# Side chains at the interface of a GyrI-like protein and a minibinder

A phenylalanine on one helix of the target sits where two helices and a loop of the starting binder come together. The target is a GyrI-like domain-containing protein from Corallococcus sp. Z5C101001, and the binder is a 63-residue minibinder.

Target sequence: MVPRKQLSHRRGPSLTPVSVVKLPELLVVALRVTGTFARLQERVPSAWLALMARLPEMGHRVEPEVFHGVSLQTEESPGMEYTYWVGKQVSECPVVPSGMELLRVPAASHATTRVVGTHEAIAPAYLALFDWERTSGQRFGVHGMADGPGVAYSLERYDSRRQRVTPPYERFDYDIFKMLA

Starting binder: MRSAVAALRRNGFKLLPWMGPIIEYLVRVLERAAEERGDPEFEAPDYTLEELVDRVEEVEARQ

In silico complex, binder last:
Amino acid sequence: MVPRKQLSHRRGPSLTPVSVVKLPELLVVALRVTGTFARLQERVPSAWLALMARLPEMGHRVEPEVFHGVSLQTEESPGMEYTYWVGKQVSECPVVPSGMELLRVPAASHATTRVVGTHEAIAPAYLALFDWERTSGQRFGVHGMADGPGVAYSLERYDSRRQRVTPPYERFDYDIFKMLA
Amino acid sequence: MRSAVAALRRNGFKLLPWMGPIIEYLVRVLERAAEERGDPEFEAPDYTLEELVDRVEEVEARQ
């Protein structure tokens, strides 16, 4: 069914461009953070600091200024434990450092968009991604669904030349990737 | 009514990058509500985070 445009509604102009990119498989050495959404605000910054201090434990790091946030694409209700990984891409990881894990992000197409601004720029970027999903004829993968792609990750790519992953958090300039089904 | 929604109101709707799943939850609630009422056109790209939360609370109050 093709949606009918209603002239009296506030129409959402595309404030943030969305495009599709193919990414190769990514290997990410990561620290896992779990908790309620409220608790993650306090724990994730500490995890970024811990990752930075432990970079020398990782061989084969690539793109030295680039870091990744990783989360599962899920439809879980609020109040369940949310998992976020802070990580660094490597080309191989024969030995995983103690207390870390290796995430193997499958090669896939992703819808992607850029967040530039203050904290207020974050929600519009996600809304643009979901508007794109509704209008594109494609769907984001959902982790754990029986007819889904298996493991579906959301990625954030932080380039320290654009934005730091460690405090203070006054300005953002990063990319969001939603894995397609 | 949800603990995540209450936390967002308490902190003045300040997100950090790793809080994207909150937005995803809010959008999915509204999408399900629109689907249940047979409204194929759900458009939220203009909403602020506060507007999303307000709309979700409105939908959940009708439940």

Nothing here is measured: the structures are computer predictions, and every outcome is judged from the modelled interface.

That phenylalanine is target Phe37. The binder has three helices, and the loop between the first two lays Pro17 and Trp18 against largely aromatic and aliphatic target side chains. Its second helix runs past target Tyr126 and Phe130, and another loop leads to the third. Each trial mutates the incumbent, the best design so far, and is compared with it.

## Trial 1: Position 31

What does glycine in place of Glu31 do to the binder's second helix and its contacts?

Predicted affinity is essentially unchanged, so the starting design remains the incumbent. Glu31 forms a salt bridge with target Arg134, whereas glycine makes no lasting contact. Binder Arg28 also loses its bridge to target Glu75, while binder Glu43 settles against Arg134. These charge pairs appear dispensable, perhaps because water competes well for exposed charges.

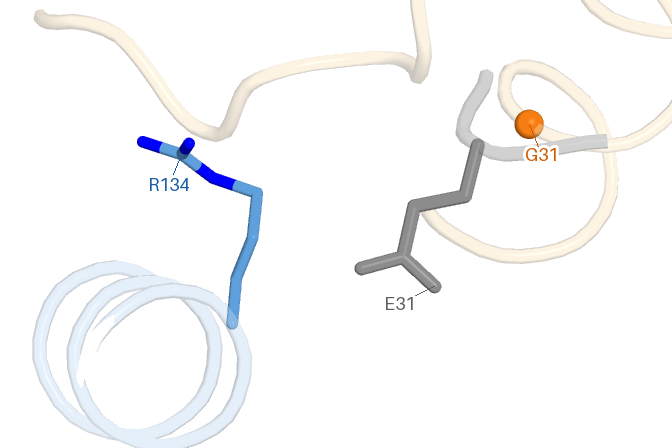
Glycine in place of Glu31 is shown near target Arg134, with the old side chain gray, the new residue orange and the target blue. Here and below, any dashes link polar atoms that lie close in one sampled model; the text counts only contacts that most of the models share.

## Trial 2: Positions 19 and 49

How does the binder fare with arginine in place of Met19 and glutamate in place of Leu49?

Predicted binding is much weaker, and both mutations are dropped. Met19, in the first loop, rests on target Phe37 and Gln41; arginine lies against target Ile122 instead. In the third helix, Leu49 only grazes target Ala123, while glutamate presses against it. The binder shifts, and its Trp18 trades target Pro45 and Trp48 for Leu40 and Gln41. Both new charges sit beside nonpolar side chains, which may be costly, but their effects cannot be separated.

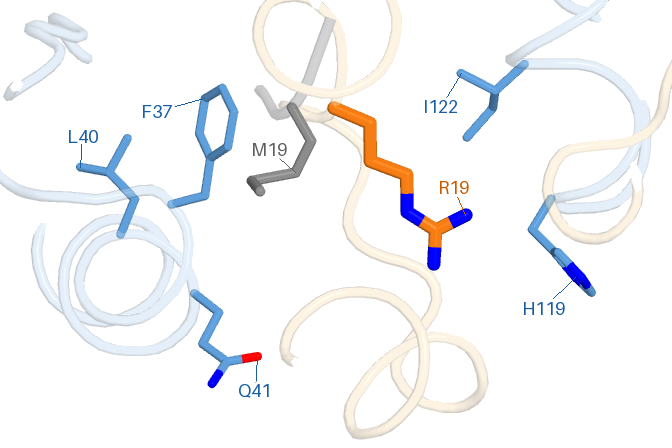
Arginine in place of Met19 is shown with target Phe37, Gln41 and Ile122.

## Trial 3: Positions 28 and 46

What follows from isoleucine in place of Arg28 and threonine in place of Asp46?

The pair performs about like the incumbent in silico and is not kept. Isoleucine cannot maintain the second helix's salt bridge to target Glu75 and only brushes target Gln73. In the second loop, Asp46 hydrogen-bonds to the backbone of target Gly12, whereas threonine leans on target Arg10. Neither original polar contact seems essential.

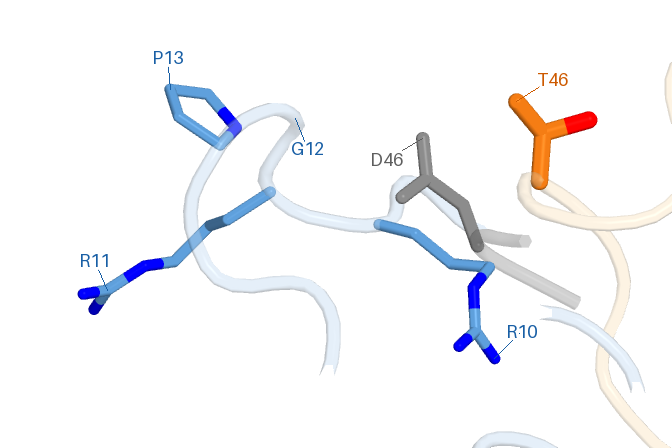
Threonine in place of Asp46 is shown beside target Arg10 and Gly12.

## Trial 4: Positions 13 and 40

What happens with arginine in place of Phe13 and aspartate in place of Pro40, one in each binder loop?

Predicted affinity decreases, and the incumbent stands. Position 13 only skims target His119 with either side chain, and position 40 has no steady partner on the target. Binder Leu16 loses contact with target Gln41, but the contacts otherwise explain little. The aromatic ring or the rigid proline may help shape its loop.

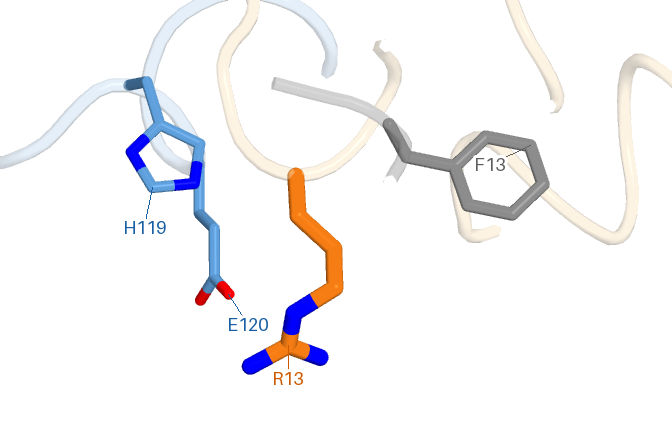
Arginine in place of Phe13 is shown near target His119 and Glu120.

## Trial 5: Position 43

How does the second loop respond to lysine in place of Glu43?

Predicted affinity holds level, and lysine is not adopted. Glutamate lightly touches target Arg10 and Arg134, and lysine only Arg134. Elsewhere, the bridge from binder Arg28 to target Glu75 disappears. Reversing the charge probably matters little here because neither side chain has a firm partner.

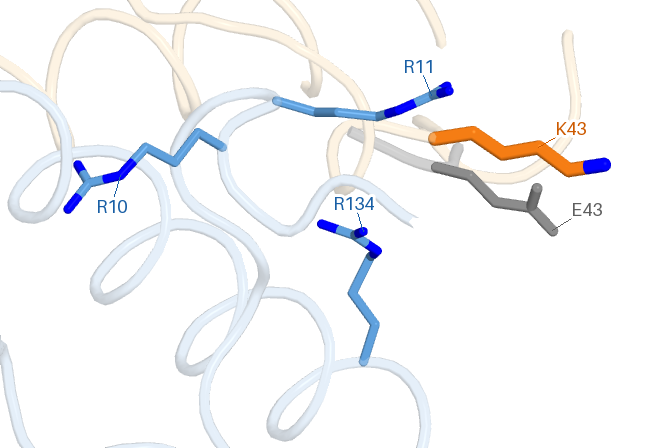
Lysine in place of Glu43 is shown with target Arg10, Arg11 and Arg134.

## Trial 6: Position 41

What is the effect of glutamine in place of Glu41, in the same loop?

Predicted binding is about as strong as before, leaving the incumbent in place. The mutation removes a charge while preserving size, and exchanges a glancing contact with target Lys5 for one with target Arg134. The position seems too peripheral for that difference to count.

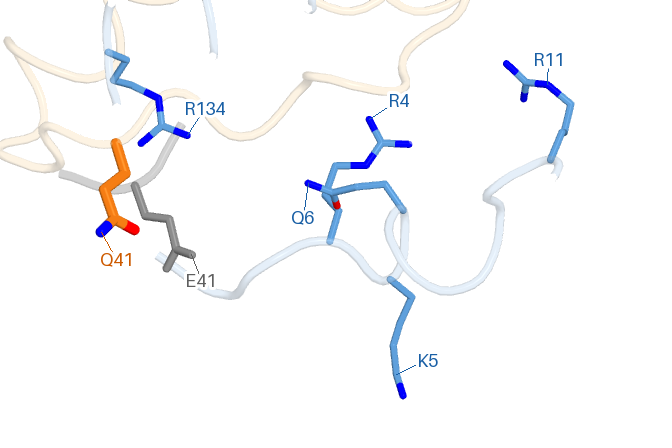
Glutamine in place of Glu41 is shown with target Lys5 and Arg134.

## Trial 7: Positions 28 and 46

What comes of methionine in place of Arg28 together with serine in place of Asp46?

There is no clear change in predicted affinity, and neither is retained. The salt bridge to target Glu75 and the hydrogen bond to target Gly12 both vanish, and neither new residue finds a stable partner. Binder Pro21 picks up target Ser71. As in trial 3, these two positions appear tolerant.

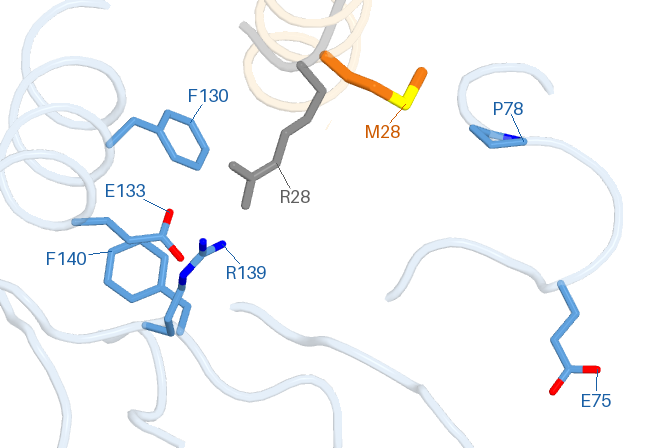
Methionine in place of Arg28 is shown near target Glu75, Phe130 and Glu133.

## Trial 8: Position 43

How does the binder do with arginine in place of Glu43?

Predicted affinity increases, and this design becomes the incumbent. Where glutamate only grazes the target, arginine forms a salt bridge with target Asp131 and lies against target Arg134 despite their like charges. Binder Pro45 also comes to rest on target Leu127.

Since lysine makes no difference here, positive charge alone seems insufficient. Arginine's flat guanidinium group can donate paired hydrogen bonds to a carboxylate and stack against another arginine, which may suit this spot.

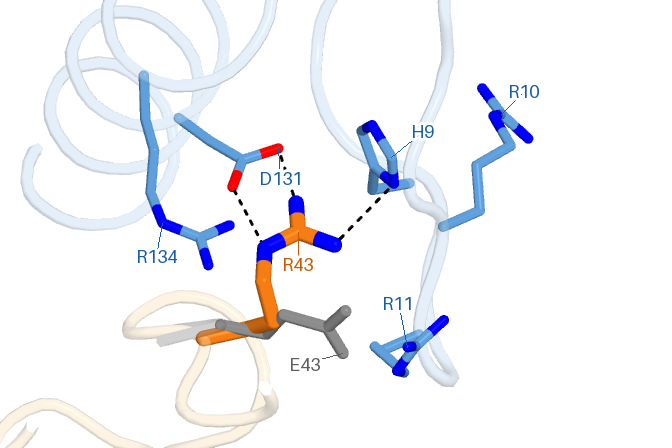
Arginine in place of Glu43 is shown with target Asp131 and Arg134.

## Trial 9: Positions 13 and 42

With Arg43 carried forward, what do serine in place of Phe13 and methionine in place of Phe42 do?

The design underperforms badly in silico and is discarded. Serine, like Phe13, hardly touches target His119, and methionine lacks even Phe42's faint contact with target Arg134. Yet the binder moves: its Lys14 leaves target His119, its Leu15 leaves target Ala123, and its Ile23 leaves target Leu127. One or both rings may support the binder's own fold, though this pair cannot show which.

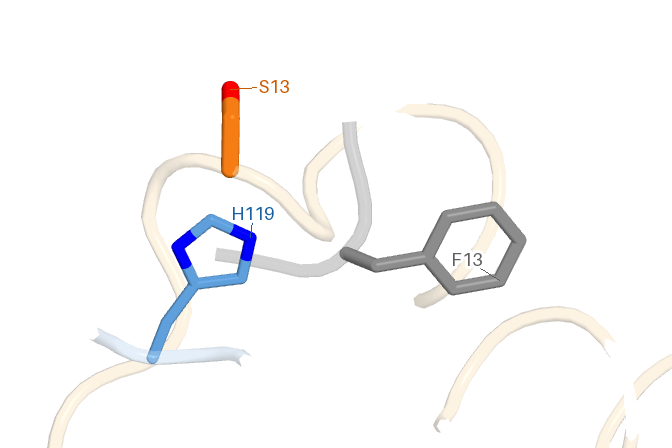
Serine in place of Phe13 is shown near target His119, with the old binder laid onto the new pose.

## Trial 10: Position 42

What results from arginine in place of Phe42?

Predicted binding is weaker, so Phe42 stays. Arginine makes no steady contact where the ring brushes target Arg134. The neighbouring binder Arg43 loses its bridge to target Asp131, and binder Leu15 and Ile23 again part from target Ala123 and Leu127. This single mutation shows that Phe42 matters to the prediction, plausibly by holding the loop that presents Arg43.

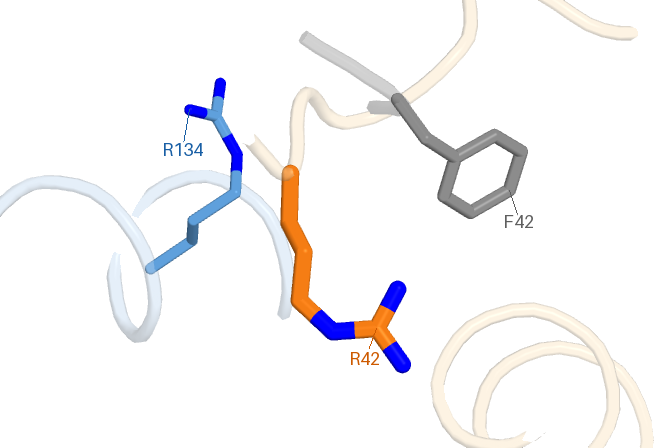
Arginine in place of Phe42 is shown near target Arg134, with the old binder laid onto the new pose.

## Trial 11: Positions 15 and 16

How does the first loop take tryptophan in place of Leu15 and glutamate in place of Leu16?

Predicted affinity is lower, and the pair is set aside. Tryptophan keeps leucine's contacts with target Ile122 and Ala123 and adds a backbone hydrogen bond to target His119. Glutamate gives up Leu16's contact with target Tyr169 and only skirts His119 and Ile122. Binder Pro17 leaves target Tyr158, and binder Trp18 moves from target Pro45 and Trp48 toward Phe37, Leu40 and Gln41. Added bulk, added charge or both may unseat the loop.

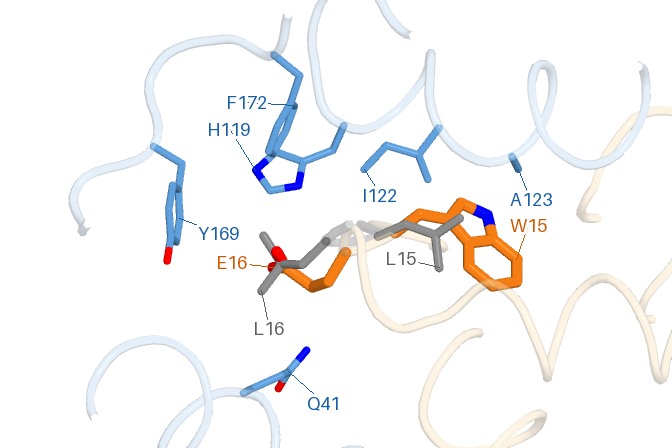
Tryptophan in place of Leu15 and glutamate in place of Leu16 are shown with target His119, Ile122, Ala123 and Tyr169.

## Trial 12: Position 20

What does isoleucine in place of Gly20 do at the start of the second helix?

In silico it roughly matches the incumbent, which keeps its glycine. Isoleucine lies against target Tyr126, which glycine scarcely reaches. However, binder Ile23 gives up that tyrosine and meets target Phe130. The new side chain seems to take over an existing contact, with little net gain.

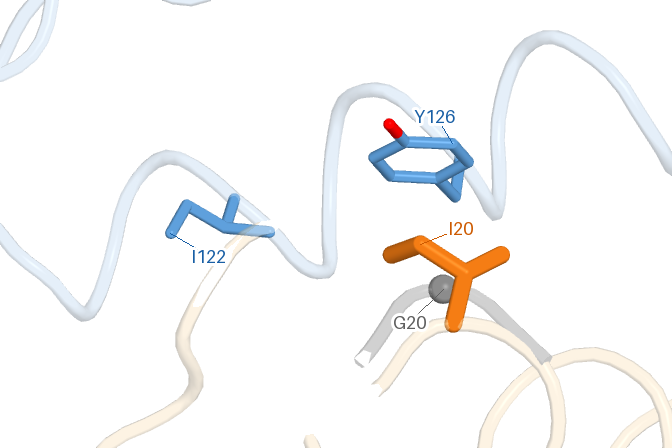
Isoleucine in place of Gly20 is shown with target Ile122 and Tyr126.

## Trial 13: Positions 49 and 52

What happens to the third helix with glutamate in place of Leu49 and valine in place of Leu52?

Predicted affinity decreases sharply, and both leucines stay. Glutamate still meets target Ala123, but the shorter valine no longer reaches target Leu127. The binder repositions, its Leu15 leaving target Ile122 and Ala123. Glu49 also appears in trial 2, so a charge against this nonpolar surface is a reasonable suspect, although it is never tested alone.

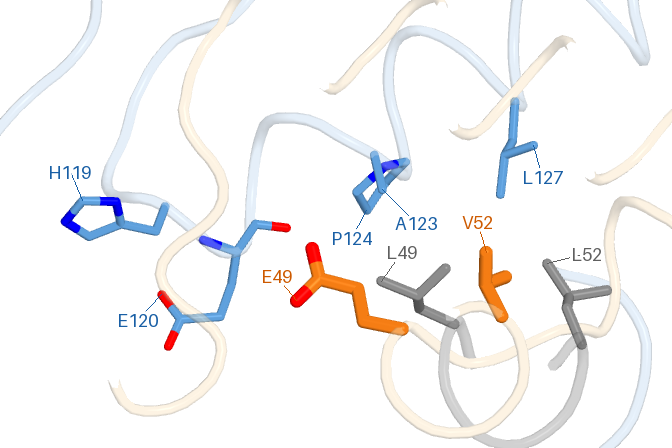
Glutamate in place of Leu49 and valine in place of Leu52 are shown with target Ala123 and Leu127.

## Trial 14: Positions 16 and 19

How does the design fare with glycine in place of Leu16 and aspartate in place of Met19?

It outperforms the incumbent in silico, and both mutations are carried forward. Glycine gives up leucine's contact with target Tyr169. Met19 only grazes target Phe37 in the outgoing incumbent, whereas aspartate sits against it and hydrogen-bonds to target Gln41. Binder Trp18 leaves target Trp48 but gains Leu40 and its own hydrogen bond to Gln41, and binder Asn11 meets Phe37.

Glycine may let the loop bend more easily, while aspartate offers a short acceptor for the glutamine's amide. The credit belongs to the pair.

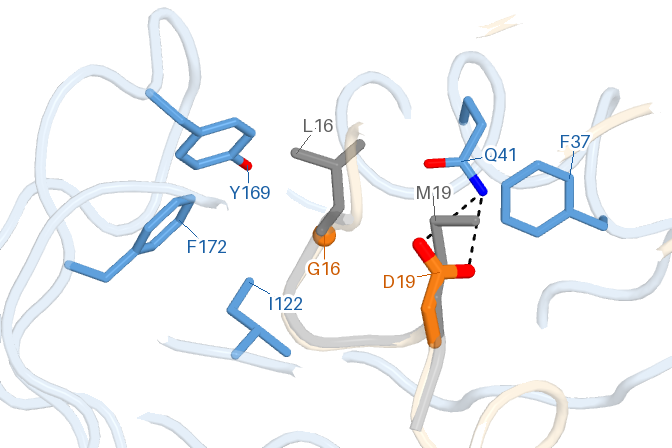
Glycine in place of Leu16 and aspartate in place of Met19 are shown with target Phe37, Gln41 and Tyr169.

## Trial 15: Position 21

What is the effect of glycine in place of Pro21, early in the second helix?

Predicted affinity stays about the same, and proline is kept. Its ring rests on Ser71 and Tyr82 in the target's strands, while glycine only brushes target Gln73 and Tyr82. Binder Ala7 also loses target Phe37. The proline's contacts appear to contribute little.

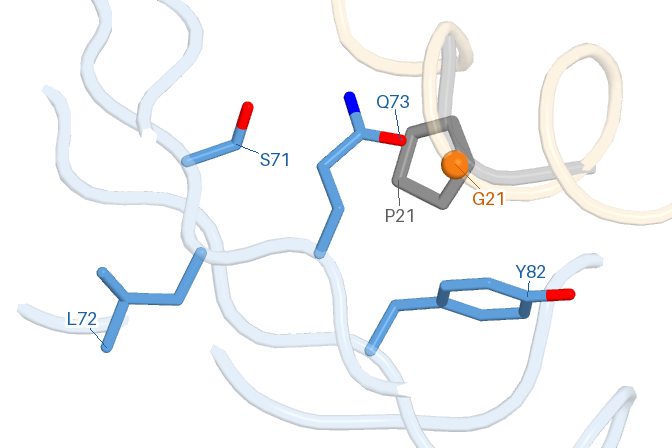
Glycine in place of Pro21 is shown with target Ser71, Gln73 and Tyr82.

## Trial 16: Positions 45 and 55

What follows from serine in place of Pro45 and methionine in place of Arg55?

Predicted binding is neither clearly stronger nor weaker, so the incumbent continues. In the second loop, serine retains proline's contact with target Leu127 but not Asp131. In the third helix, methionine reaches target Pro3, where arginine has no steady partner. Binder Ile23 also loses Leu127. These changes may be minor or may cancel.

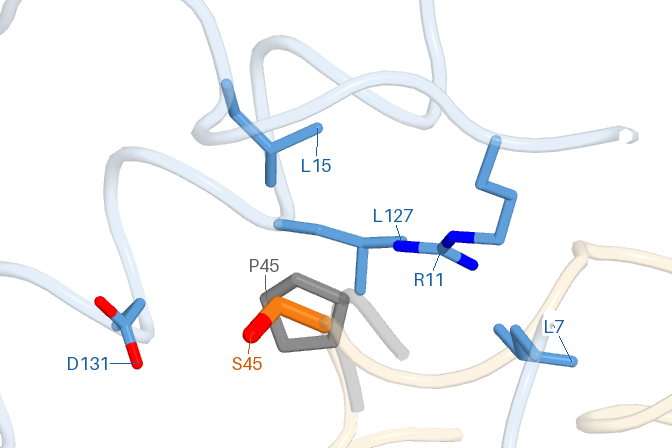
Serine in place of Pro45 is shown with target Leu127 and Asp131.

## Trial 17: Positions 21 and 24

What do glycine in place of Pro21 and glutamine in place of Glu24 do together?

The result is on a par with the incumbent in silico, and neither is adopted. Glycine again only skims target Tyr82. Glutamine keeps glutamate's contact with target Phe130 and adds a hydrogen bond to the backbone of target Thr74. Since glycine alone changes little, the charge at position 24 probably matters little too.

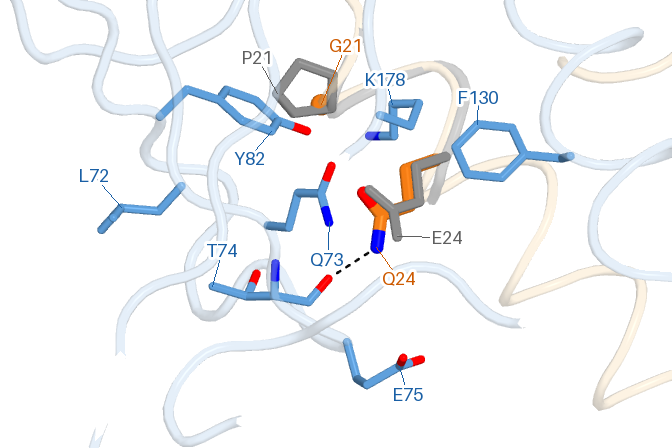
Glutamine in place of Glu24 and glycine in place of Pro21 are shown with target Thr74, Tyr82 and Phe130.

## Trial 18: Position 18

How does the first loop respond to tyrosine in place of Trp18?

Predicted affinity is lower, and tryptophan remains. Tyrosine still meets target Gln41, Val44, Pro45 and Tyr84, but loses Leu40, Tyr169 and the hydrogen bond to Gln41. Binder Pro17 also parts from target Ile122, although binder Glu24 gains a salt bridge with target Lys178. The larger indole, with its NH donor, probably fits this pocket more completely.

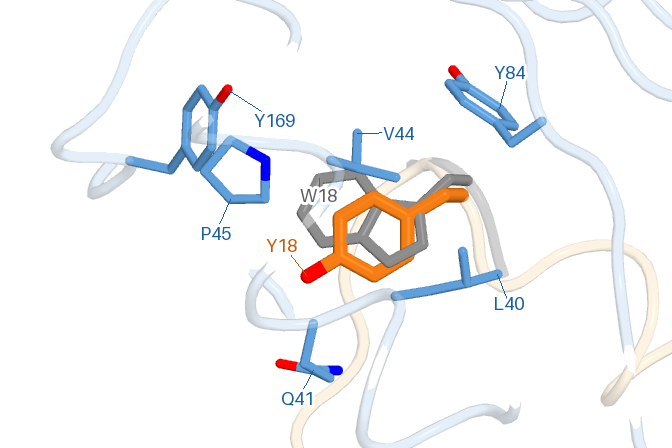
Tyrosine in place of Trp18 is shown with target Leu40, Gln41, Val44, Pro45, Tyr84 and Tyr169.

## The best design

The overall best is the design from trial 14, carrying Gly16, Asp19 and Arg43. Its predicted binding is much stronger than the starting design's, and its interface is modelled with confidence.

Final binder: MRSAVAALRRNGFKLGPWDGPIIEYLVRVLERAAEERGDPEFRAPDYTLEELVDRVEEVEARQ

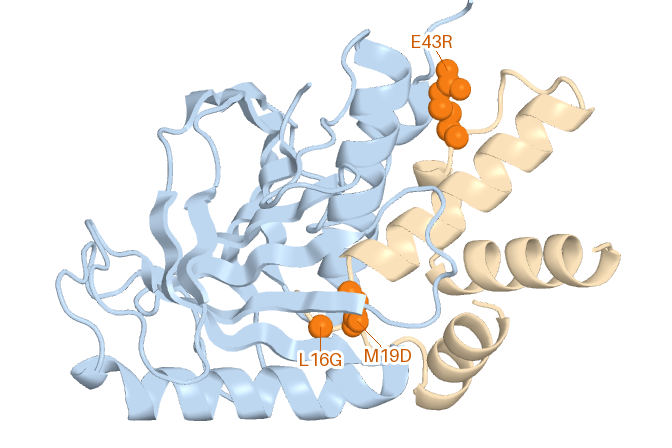
The whole final complex is shown with the target pale blue, the binder pale orange and the side chains that differ from the start as orange spheres.

## What this target wants from a binder

The predictions favor tryptophan over tyrosine at binder position 18, in the pocket formed by target Leu40, Val44, Pro45, Tyr84 and Tyr169. Beside it, they favor Gly16 and Asp19 as a pair, with both Trp18 and Asp19 hydrogen-bonding to target Gln41. Binder Pro17 against target Tyr158, Phe172 and Tyr174, and binder Ile22 against target Phe37, supply further nonpolar contact, though neither is varied.

Along the target helix bearing Ile122, Ala123 and Leu127, the best model uses aliphatic side chains: binder Leu15, Ile23, Leu49 and Leu52. At binder position 43 the predictions favor arginine, which reaches target Asp131 where lysine does not, with Phe42 retained next door.

They disfavor arginine at position 42 and, on evidence from paired mutations only, glutamate at 49, arginine at 19, loss of Phe13, and Trp15 with Glu16. The substitutions tried at binder positions 20, 21, 24, 28, 31, 41, 45, 46 and 55 leave predicted affinity about level, so an extra contact or salt bridge should not be assumed to help.